# Reviewing a minibinder against halobacterial adenine phosphoribosyltransferase

The target is adenine phosphoribosyltransferase from Halobacteria, a purine salvage enzyme.

Target sequence: MEYSYYHRRLNTDAVGRYDVTPLFADPGVFDNLVTDVGRPAPGDCTHVAGVEALGLVLGAAVARDLGCGFVPVRKGGKFPLRDEDLHRRQLTDYSGRTKTLELARELVGEGDRVFVVDDWIETGAQMWAAAHLVEDAGASVAGVSVLRAHRDERTRDLFERYDVSSIG

The starting design is a minibinder of 78 residues: SILSEYSEEEQKRIKEVAEELKKLVEKLKKKEPKSEEEHKYKYALIRRGEQLIHDYKDGNPFPKQMEKIKKAIEKLLQ

Computed backbone of the complex, before any changes:
């Protein structure tokens, strides 16, 4: 599907970012979205990583569709794990606040090829942290796929470092 | 594109709103917030404004939302 197919279905009556959840609720639209987001995945991917919050939903569905394992990248403090069982990365969010993303240590490692999924790339900060967490675990980033990516000076280096695909 | 589905008159208005919105977003970035609540609101408006501008540039405008966010930023600036 072209990006305009998804764009027309976004709920813009929201605060901050668009509400993408109508794309999940319609079974035909969600099937198309999972297929389109998963399409760039290399055939040797072992896992999909999904980034909290909505990348968990989309990433889990993509992992299932591809026959890959799923690993969540979560906001700091959400895993019921001790510090020694976690990889952590900090980022500066859109409002200038420090946020933390976490990945459990034992889920992926050397030899694993991880496809990273989220709904949006805006500044790239969240995706940088997620990709670095995969690498901290000893795995490689096989690619990145999102519904929509902003392509500007803030994201240029991310796109040069990783194979980033977006529908829009 | 979605943009091309609008009349020529509508496309001209959409372009004007996008240009105004871009300027207002840049002004809002420079405004010091007076409270934590205003800080959150400021950055919610900046984020939405930048999304709308990127969408317009790609031919996918949300014209009613562009007008709404423009007015909300104007109100916050004064």
């Amino acid at each position: 599907m072209e990006y305009s197919y998804y764009h027309r279905r976004l709920n813009t009556d929201a605060v901050g970012r668009y509400d993408v959840t109508p794309l999940f609720a319609d079974p035909g639209v969600f099937d198309n979205l999972v297929t389109d987001v998963g399409r760039p995945a290399p055939g040797d991917c072992t896992h999909v990583a999904g980034v909290e919050a909505l990348g968990l939903v989309l990433g889990a569905a993509v992992a299932r569709d591809l026959g890959c394992g799923f690993v969540p990248v979560r906001k700091g403090g959400k895993f019921p794990l001790r510090d020694e069982d976690l990889h952590r990365r900090q980022l500066t969010d859109y409002s200038g606040r420090t946020k933390t993303l976490e990945l459990a240590r034992e889920l992926v490692g050397e030899g694993d090829r991880v496809f990273v999924v989220d709904d949006w790339i805006e500044t790239g900060a969240q995706m940088w942290a997620a990709a670095h967490l995969v690498e901290d675990a000893g795995a490689s980033v096989a690619g990145v796929s999102v519904l929509r990516a902003h392509r500007d000076e803030r994201t240029r280096d991310l796109f040069e470092r990783y194979d980033v695909s977006s529908i829009g | 594109s979605i943009l091309s589905e609008y009349s020529e008159e509508e496309q001209k208005r959409i372009k004007e709103v996008a240009e105004e919105l871009k300027k207002l977003v840049e002004k809002l970035k420079k405004k010091e917030p007076k409270s934590e609540e205003e800080h959150k609101y400021k950055y919610a408006l900046i984020r939405r404004g930048e999304q709308l501008i990127h969408d317009y540039k790609d031919g996918n405008p949300f014209p009613k939302q562009m007008e709404k966010i423009k007015k909300a930023i104007e109100k916050l600036l004064q």

All structures here, and the effects of each sequence change, are computed rather than measured.

The site consists mostly of loops. A target helix carrying Tyr3, His7 and Arg8 leads into a loop that includes Thr12 to Tyr18. Another patch offers Tyr94, Ser95 and Arg97, while further loops contribute Trp120, Glu122 and the stretch from Arg148 to Arg154.

The binder meets this surface mainly with its second helix, helped by its N-terminal loop, the loop after helix 2 and part of helix 3. Each step makes a replacement in the incumbent, the best design so far, and is judged against it.

## Step 1: E5S

E5S, in the binder's N-terminal loop, is predicted to bind worse and is dropped. Glu5 forms a salt bridge with target Arg8, whereas the short, neutral serine finds no lasting partner. Binder Ile2 also loses contact with Arg8, and binder Asp55 with target His7. The charge pair may help hold this end of the binder against the target helix.

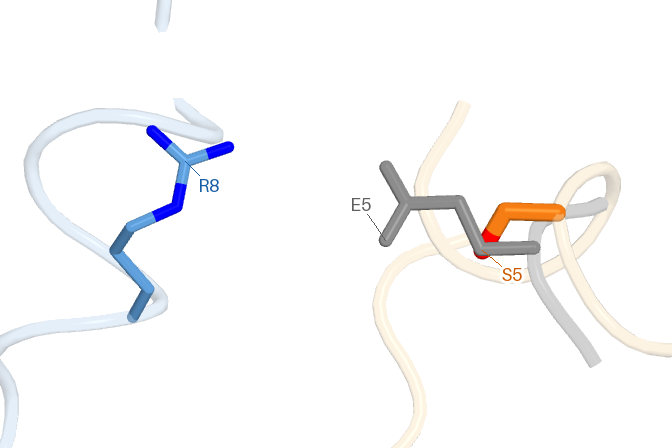
E5S beside target Arg8, with the old side chain in gray, the new one in orange and the target in blue. Only one of the repeated predictions is pictured each time, with dashes for its possible hydrogen bonds; some don't hold up in repeat predictions, and the text doesn't count them.

## Step 2: F62Y

F62Y, in the loop after binder helix 2, leaves predicted affinity about the same. Either ring rests against target His7, Thr12 and Tyr18, and tyrosine adds hydrogen bonds to the side chain and backbone of His7. Elsewhere, hydrogen bonds are both gained and lost. The new bonds may only repay the cost of taking a hydroxyl out of water. Phe62 stays.

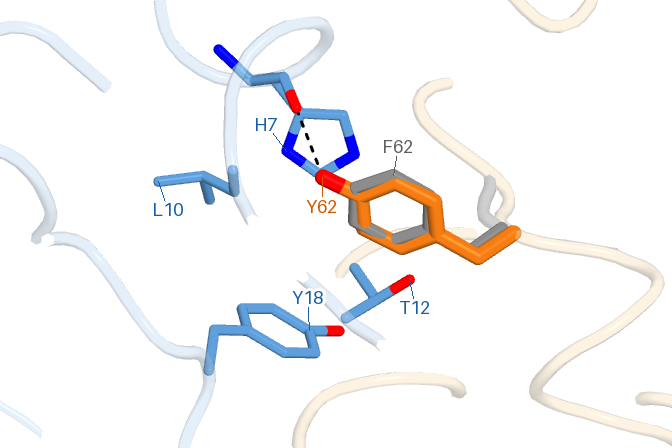
F62Y with target His7, Leu10, Thr12 and Tyr18.

## Step 3: Y43R

With Y43R in binder helix 2, predicted affinity falls sharply. Tyr43 lies against target Ser95, but the arginine variant cannot be placed reliably, so its contacts are unknown. A flexible, positive side chain may be a poor substitute for a ring at a patch that includes target Arg97. The incumbent keeps Tyr43.

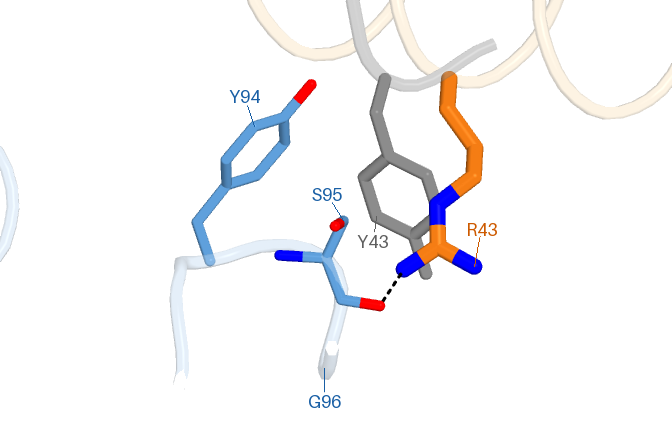
Y43R with target Tyr94, Ser95 and Gly96.

## Step 4: Q65F

Q65F, in binder helix 3, scores far below the incumbent and is discarded. Gln65 sits against target Thr12, and with phenylalanine no dependable bound arrangement emerges. A bulky nonpolar ring may not suit this polar stretch of loop, though there are no contacts to confirm that.

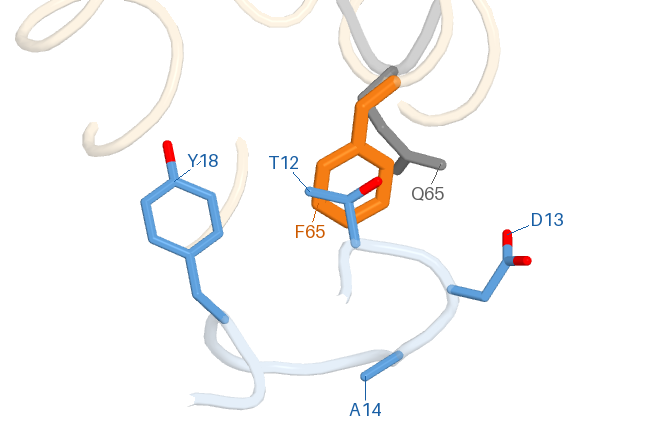
Q65F with target Thr12, Asp13, Ala14 and Tyr18.

## Step 5: H54Y

H54Y, in binder helix 2, is predicted to bind better and becomes the incumbent. His54 touches target His150, hydrogen bonds to Asp152 and uses its own backbone to bond to Arg148. Tyr54 instead lies against both Arg148 and His150 and hydrogen bonds to the backbone of target Arg151.

The larger ring plausibly covers this loop more fully while bringing a hydroxyl within reach of its main chain. The gain comes although binder His39 loses its hydrogen bond to the backbone of target Ser95.

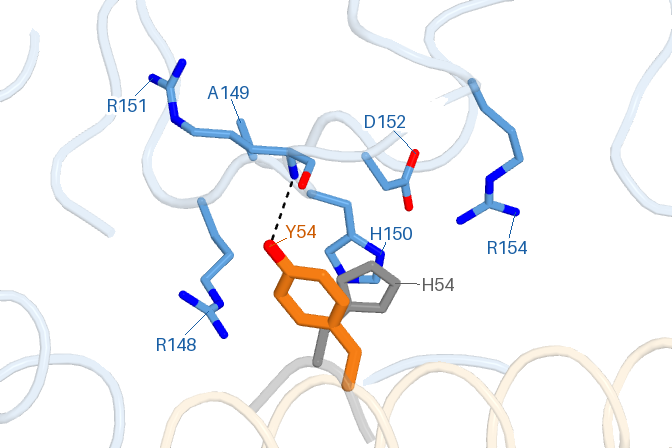
H54Y with target loop residues including Arg148, His150, Arg151 and Asp152.

## Step 6: E5Y

Predicted affinity falls when E5Y puts a ring in the binder's N-terminal loop. The salt bridge to target Arg8 disappears, and tyrosine settles into no consistent contact. Extra size apparently does not make up for the missing negative charge, and Glu5 remains.

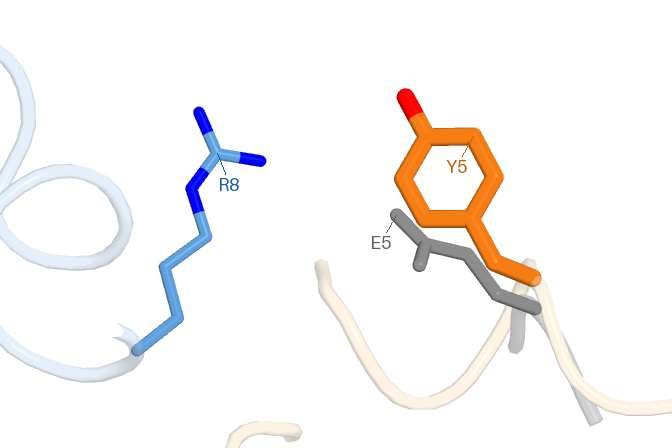
E5Y beside target Arg8.

## Step 7: R47I

R47I, in binder helix 2, scores about level with the incumbent and is not adopted. Arg47 contacts target Gly16, Arg17 and Tyr94 and forms a salt bridge with Glu122, but its charge sits close to that of Arg17. Isoleucine keeps only the Tyr94 contact. Meanwhile, binder Ile46 reaches Tyr94 and binder His39 regains its hold on target Ser95. These gains, along with relief from repulsion, may offset the lost bridge.

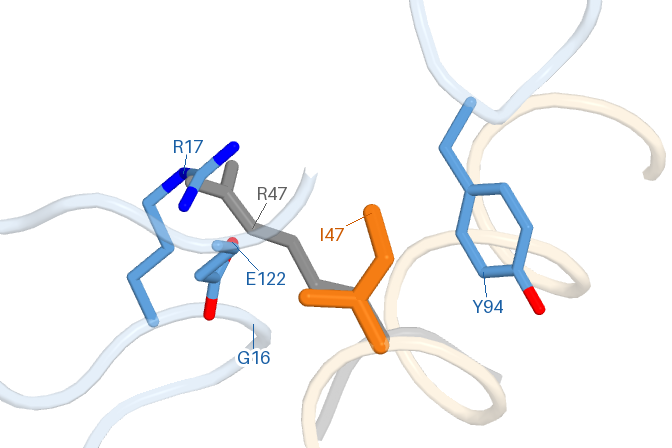
R47I with target Gly16, Arg17, Tyr94 and Glu122.

## Step 8: E50Q

Removing a charge from binder helix 2 with E50Q makes little difference to predicted affinity. In this incumbent Glu50 only grazes target Arg154, and glutamine does likewise, so there seems to be little to lose. Binder Arg48 picks up a hydrogen bond to the backbone of target Gly16 without evident benefit. Glu50 is retained.

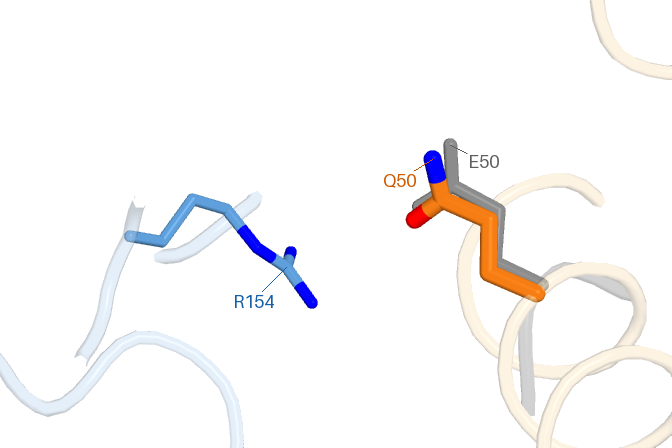
E50Q beside target Arg154.

## Step 9: E5W

E5W, in the binder's N-terminal loop, scores below the incumbent and is set aside. Tryptophan does lean against target Arg8, but it cannot form the salt bridge, and binder Ile2 loses contact with target His7. Serine, tyrosine and tryptophan all fall short here, which suggests that glutamate's charge matters more than contact alone.

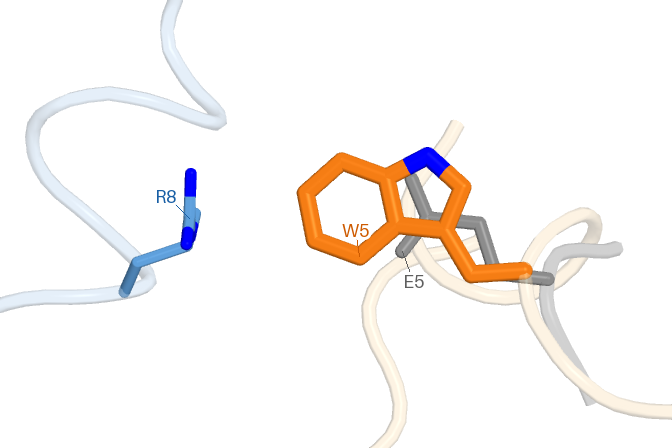
E5W beside target Arg8.

## Step 10: R48Q

Predicted affinity rises with R48Q in binder helix 2, and the replacement joins H54Y in the incumbent. Arg48 hydrogen bonds to the backbone of target Thr12, Ala14 and Arg17, shares a main-chain bond with Gly16 and touches Tyr18. Gln48 has a more compact footprint, bonding to the backbone of Ala14 and Gly16 and nestling against Gly16. Binder Arg47 also stops pressing on target Arg17.

An amide can both donate and accept hydrogen bonds, which suits exposed backbone, and it removes a positive charge near Arg17. Either feature could explain why a less extensive network is preferred.

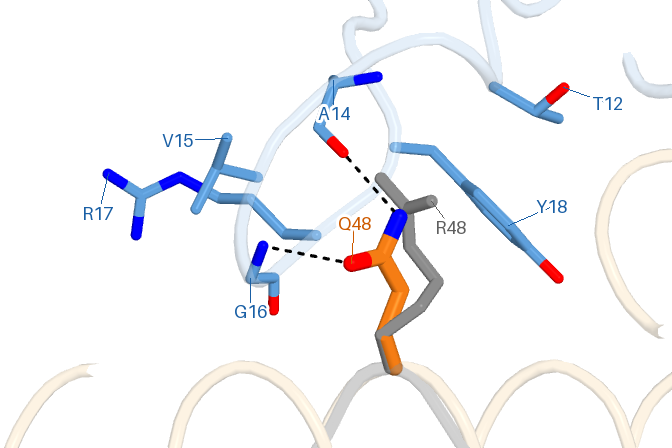
R48Q with target Thr12, Ala14, Val15, Gly16, Arg17 and Tyr18.

## Step 11: K40E

The charge reversal K40E, in binder helix 2, is predicted to bind about as well as the incumbent. Lys40 has no persistent partner, whereas glutamate forms a salt bridge with target Arg97. Another bridge appears between binder Glu50 and target Arg154. Such pairs may add little if water competes for them, and the replacement is not carried forward.

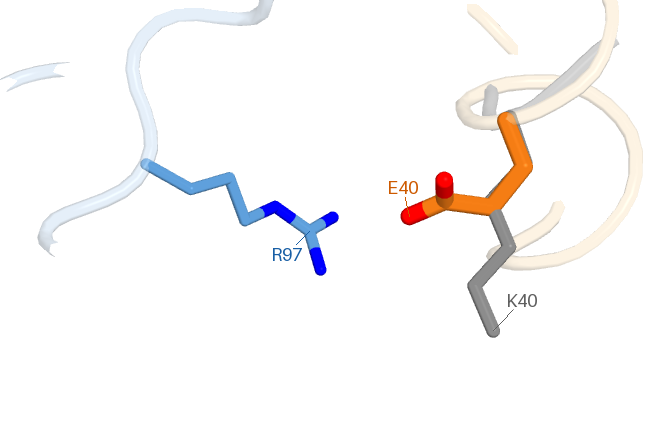
K40E beside target Arg97.

## Step 12: Y54Q

Y54Q, in binder helix 2, is predicted to bind far worse. Tyrosine's close fit against target Arg148 and His150 dwindles to a glancing touch, and the hydrogen bond to the Arg151 backbone is lost. Glutamine can hydrogen bond too, but it probably lacks the broad, rigid surface that this loop favors. Tyr54 stays.

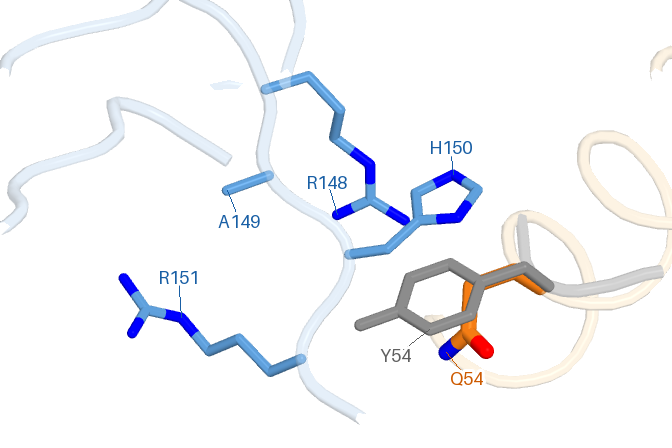
Y54Q with target Arg148, Ala149, His150 and Arg151.

## Step 13: Y43F

Predicted affinity holds steady with Y43F in binder helix 2. Both rings rest on target Ser95, and binder Arg47 regains contact with target Arg17. Taken with Y43R, this suggests that the ring is the useful part and the hydroxyl is dispensable. The incumbent is unchanged.

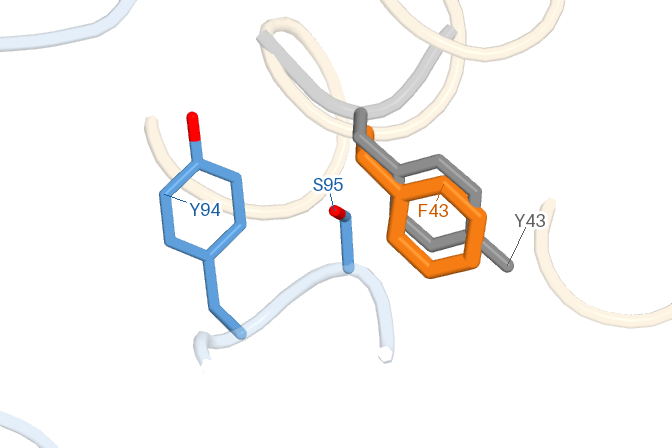
Y43F with target Tyr94 and Ser95.

## Step 14: Q51R

Q51R, in binder helix 2, scores below the incumbent. Gln51 lies against target Tyr18, and arginine keeps that contact while extending to Trp120, Glu122 and His150. The wider reach does not explain the decline. One possibility is that confining a long, charged side chain costs more than the contacts return, since no salt bridge with Glu122 appears. Gln51 is kept.

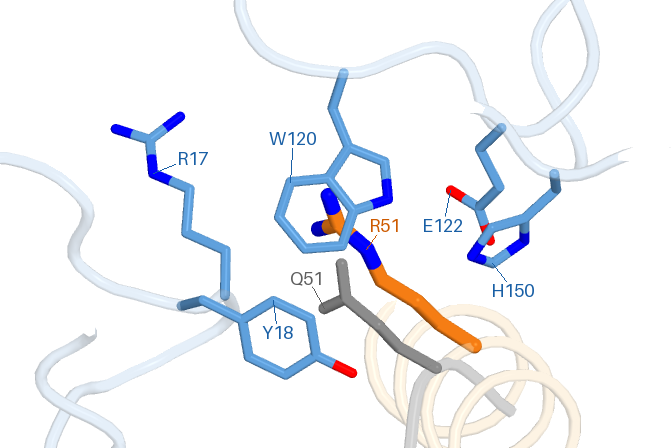
Q51R with target Arg17, Tyr18, Trp120, Glu122 and His150.

## Step 15: A44V

With A44V in helix 2, the binder is predicted to bind worse. Ala44 just brushes target Gly16. Valine makes firmer contact, but binder Gln48 loses its hydrogen bond to the Gly16 backbone. The branched side chain may crowd the loop and disturb a more useful interaction, and alanine remains.

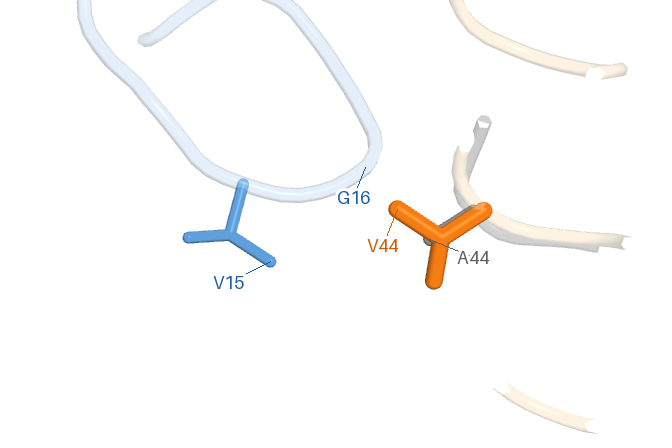
A44V with target Val15 and Gly16.

## Step 16: N60L

N60L, in the loop after binder helix 2, scores above the incumbent and is carried forward with H54Y and R48Q. Asparagine and leucine both sit against target Tyr3 and His7, and both hydrogen bond to His7 through their own backbone. Elsewhere, binder His39 loses a hydrogen bond to target Arg97.

Since position 60 keeps the same partners, the contacts alone do not account for the gain. Leucine probably offers the target's rings a better nonpolar surface and is easier to bury than an amide.

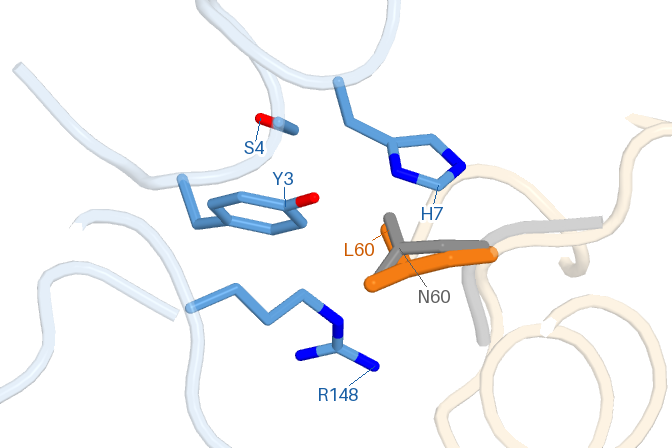
N60L with target Tyr3, Ser4, His7 and Arg148.

## Step 17: Y54I

Predicted affinity falls with Y54I in binder helix 2, so the incumbent stands. Isoleucine keeps tyrosine's contact with target His150 but gives up Arg148 and the bond to the Arg151 backbone. A new contact between binder Gln51 and His150 does not make up the difference. Nonpolar bulk seems to supply only part of what tyrosine provides.

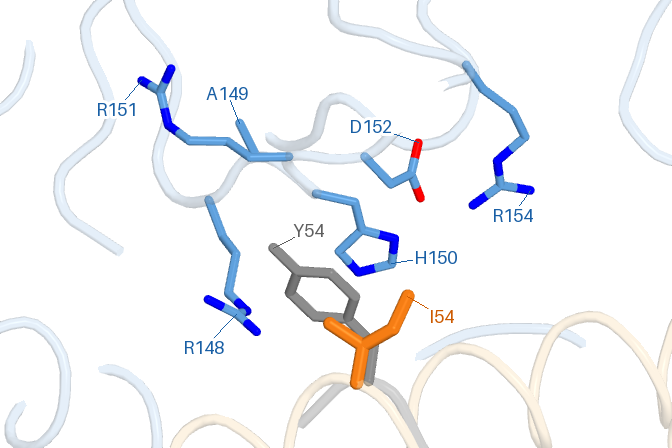
Y54I with target loop residues including Arg148, His150 and Arg151.

## Step 18: Y54D

Y54D, in binder helix 2, scores far below the incumbent and is rejected. Aspartate still touches target His150, but it loses the Arg148 contact and the Arg151 backbone bond, and it places a negative charge near target Asp152. Binder His39 also trades its hydrogen bond to target Ser95 for one to Arg97. Loss of the ring, compounded by repulsion, is the likely cause.

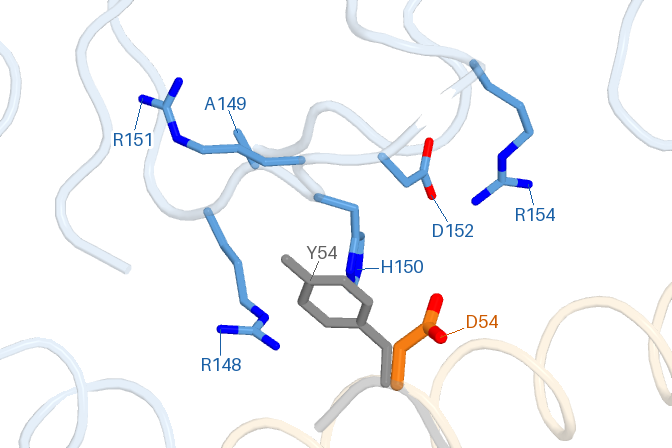
Y54D with target loop residues including Arg148, His150, Arg151 and Asp152.

## The resulting design: H54Y, R48Q and N60L

The best design overall has this sequence: SILSEYSEEEQKRIKEVAEELKKLVEKLKKKEPKSEEEHKYKYALIRQGEQLIYDYKDGLPFPKQMEKIKKAIEKLLQ

It carries H54Y, R48Q and N60L and is predicted to bind far better than the starting design, with an interface that is modelled confidently.

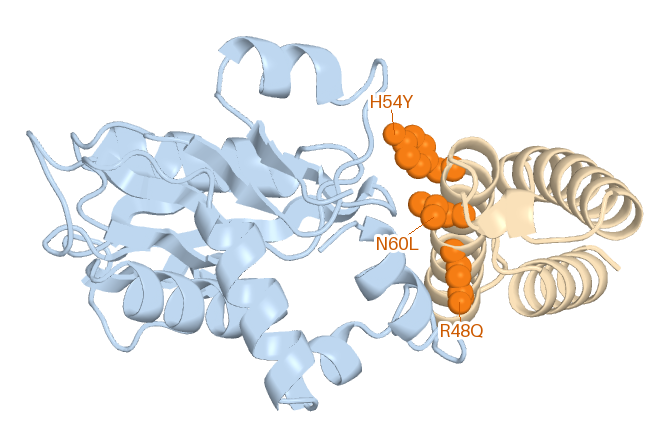
The whole final complex, with the target in pale blue, the binder in pale orange and the side chains changed by H54Y, R48Q and N60L as orange spheres.

## What this target wants from a binder

The predictions favor a helix laid along the target's loops. Binder Gln51, Leu52, Asp55 and Phe62 gather around target Tyr18, and tyrosine at binder position 54 covers target Arg148 and His150 while bonding to the Arg151 backbone. Histidine and isoleucine are predicted to bind worse there, and glutamine and aspartate far worse.

Near target Gly16, the preference is for a neutral amide at binder position 48 and a small side chain at 44. Nonpolar leucine at binder position 60 suits target Tyr3 and His7, while binder positions 43 and 62 accept either phenylalanine or tyrosine.

Among the charged positions, binder Glu5 opposite target Arg8 has the clearest support. Binder Glu36, Asp55, Asp58 and Lys68 also form modelled salt bridges, but their individual value is untested. The replacements tried at binder positions 40, 47 and 50 make little difference.

The predictions argue against arginine at binder positions 43 and 51, valine at 44, phenylalanine at 65, and losing either the charge at 5 or the ring at 54. Across the site, they favor a side chain whose size and polarity match its surroundings over one that simply touches more of the target.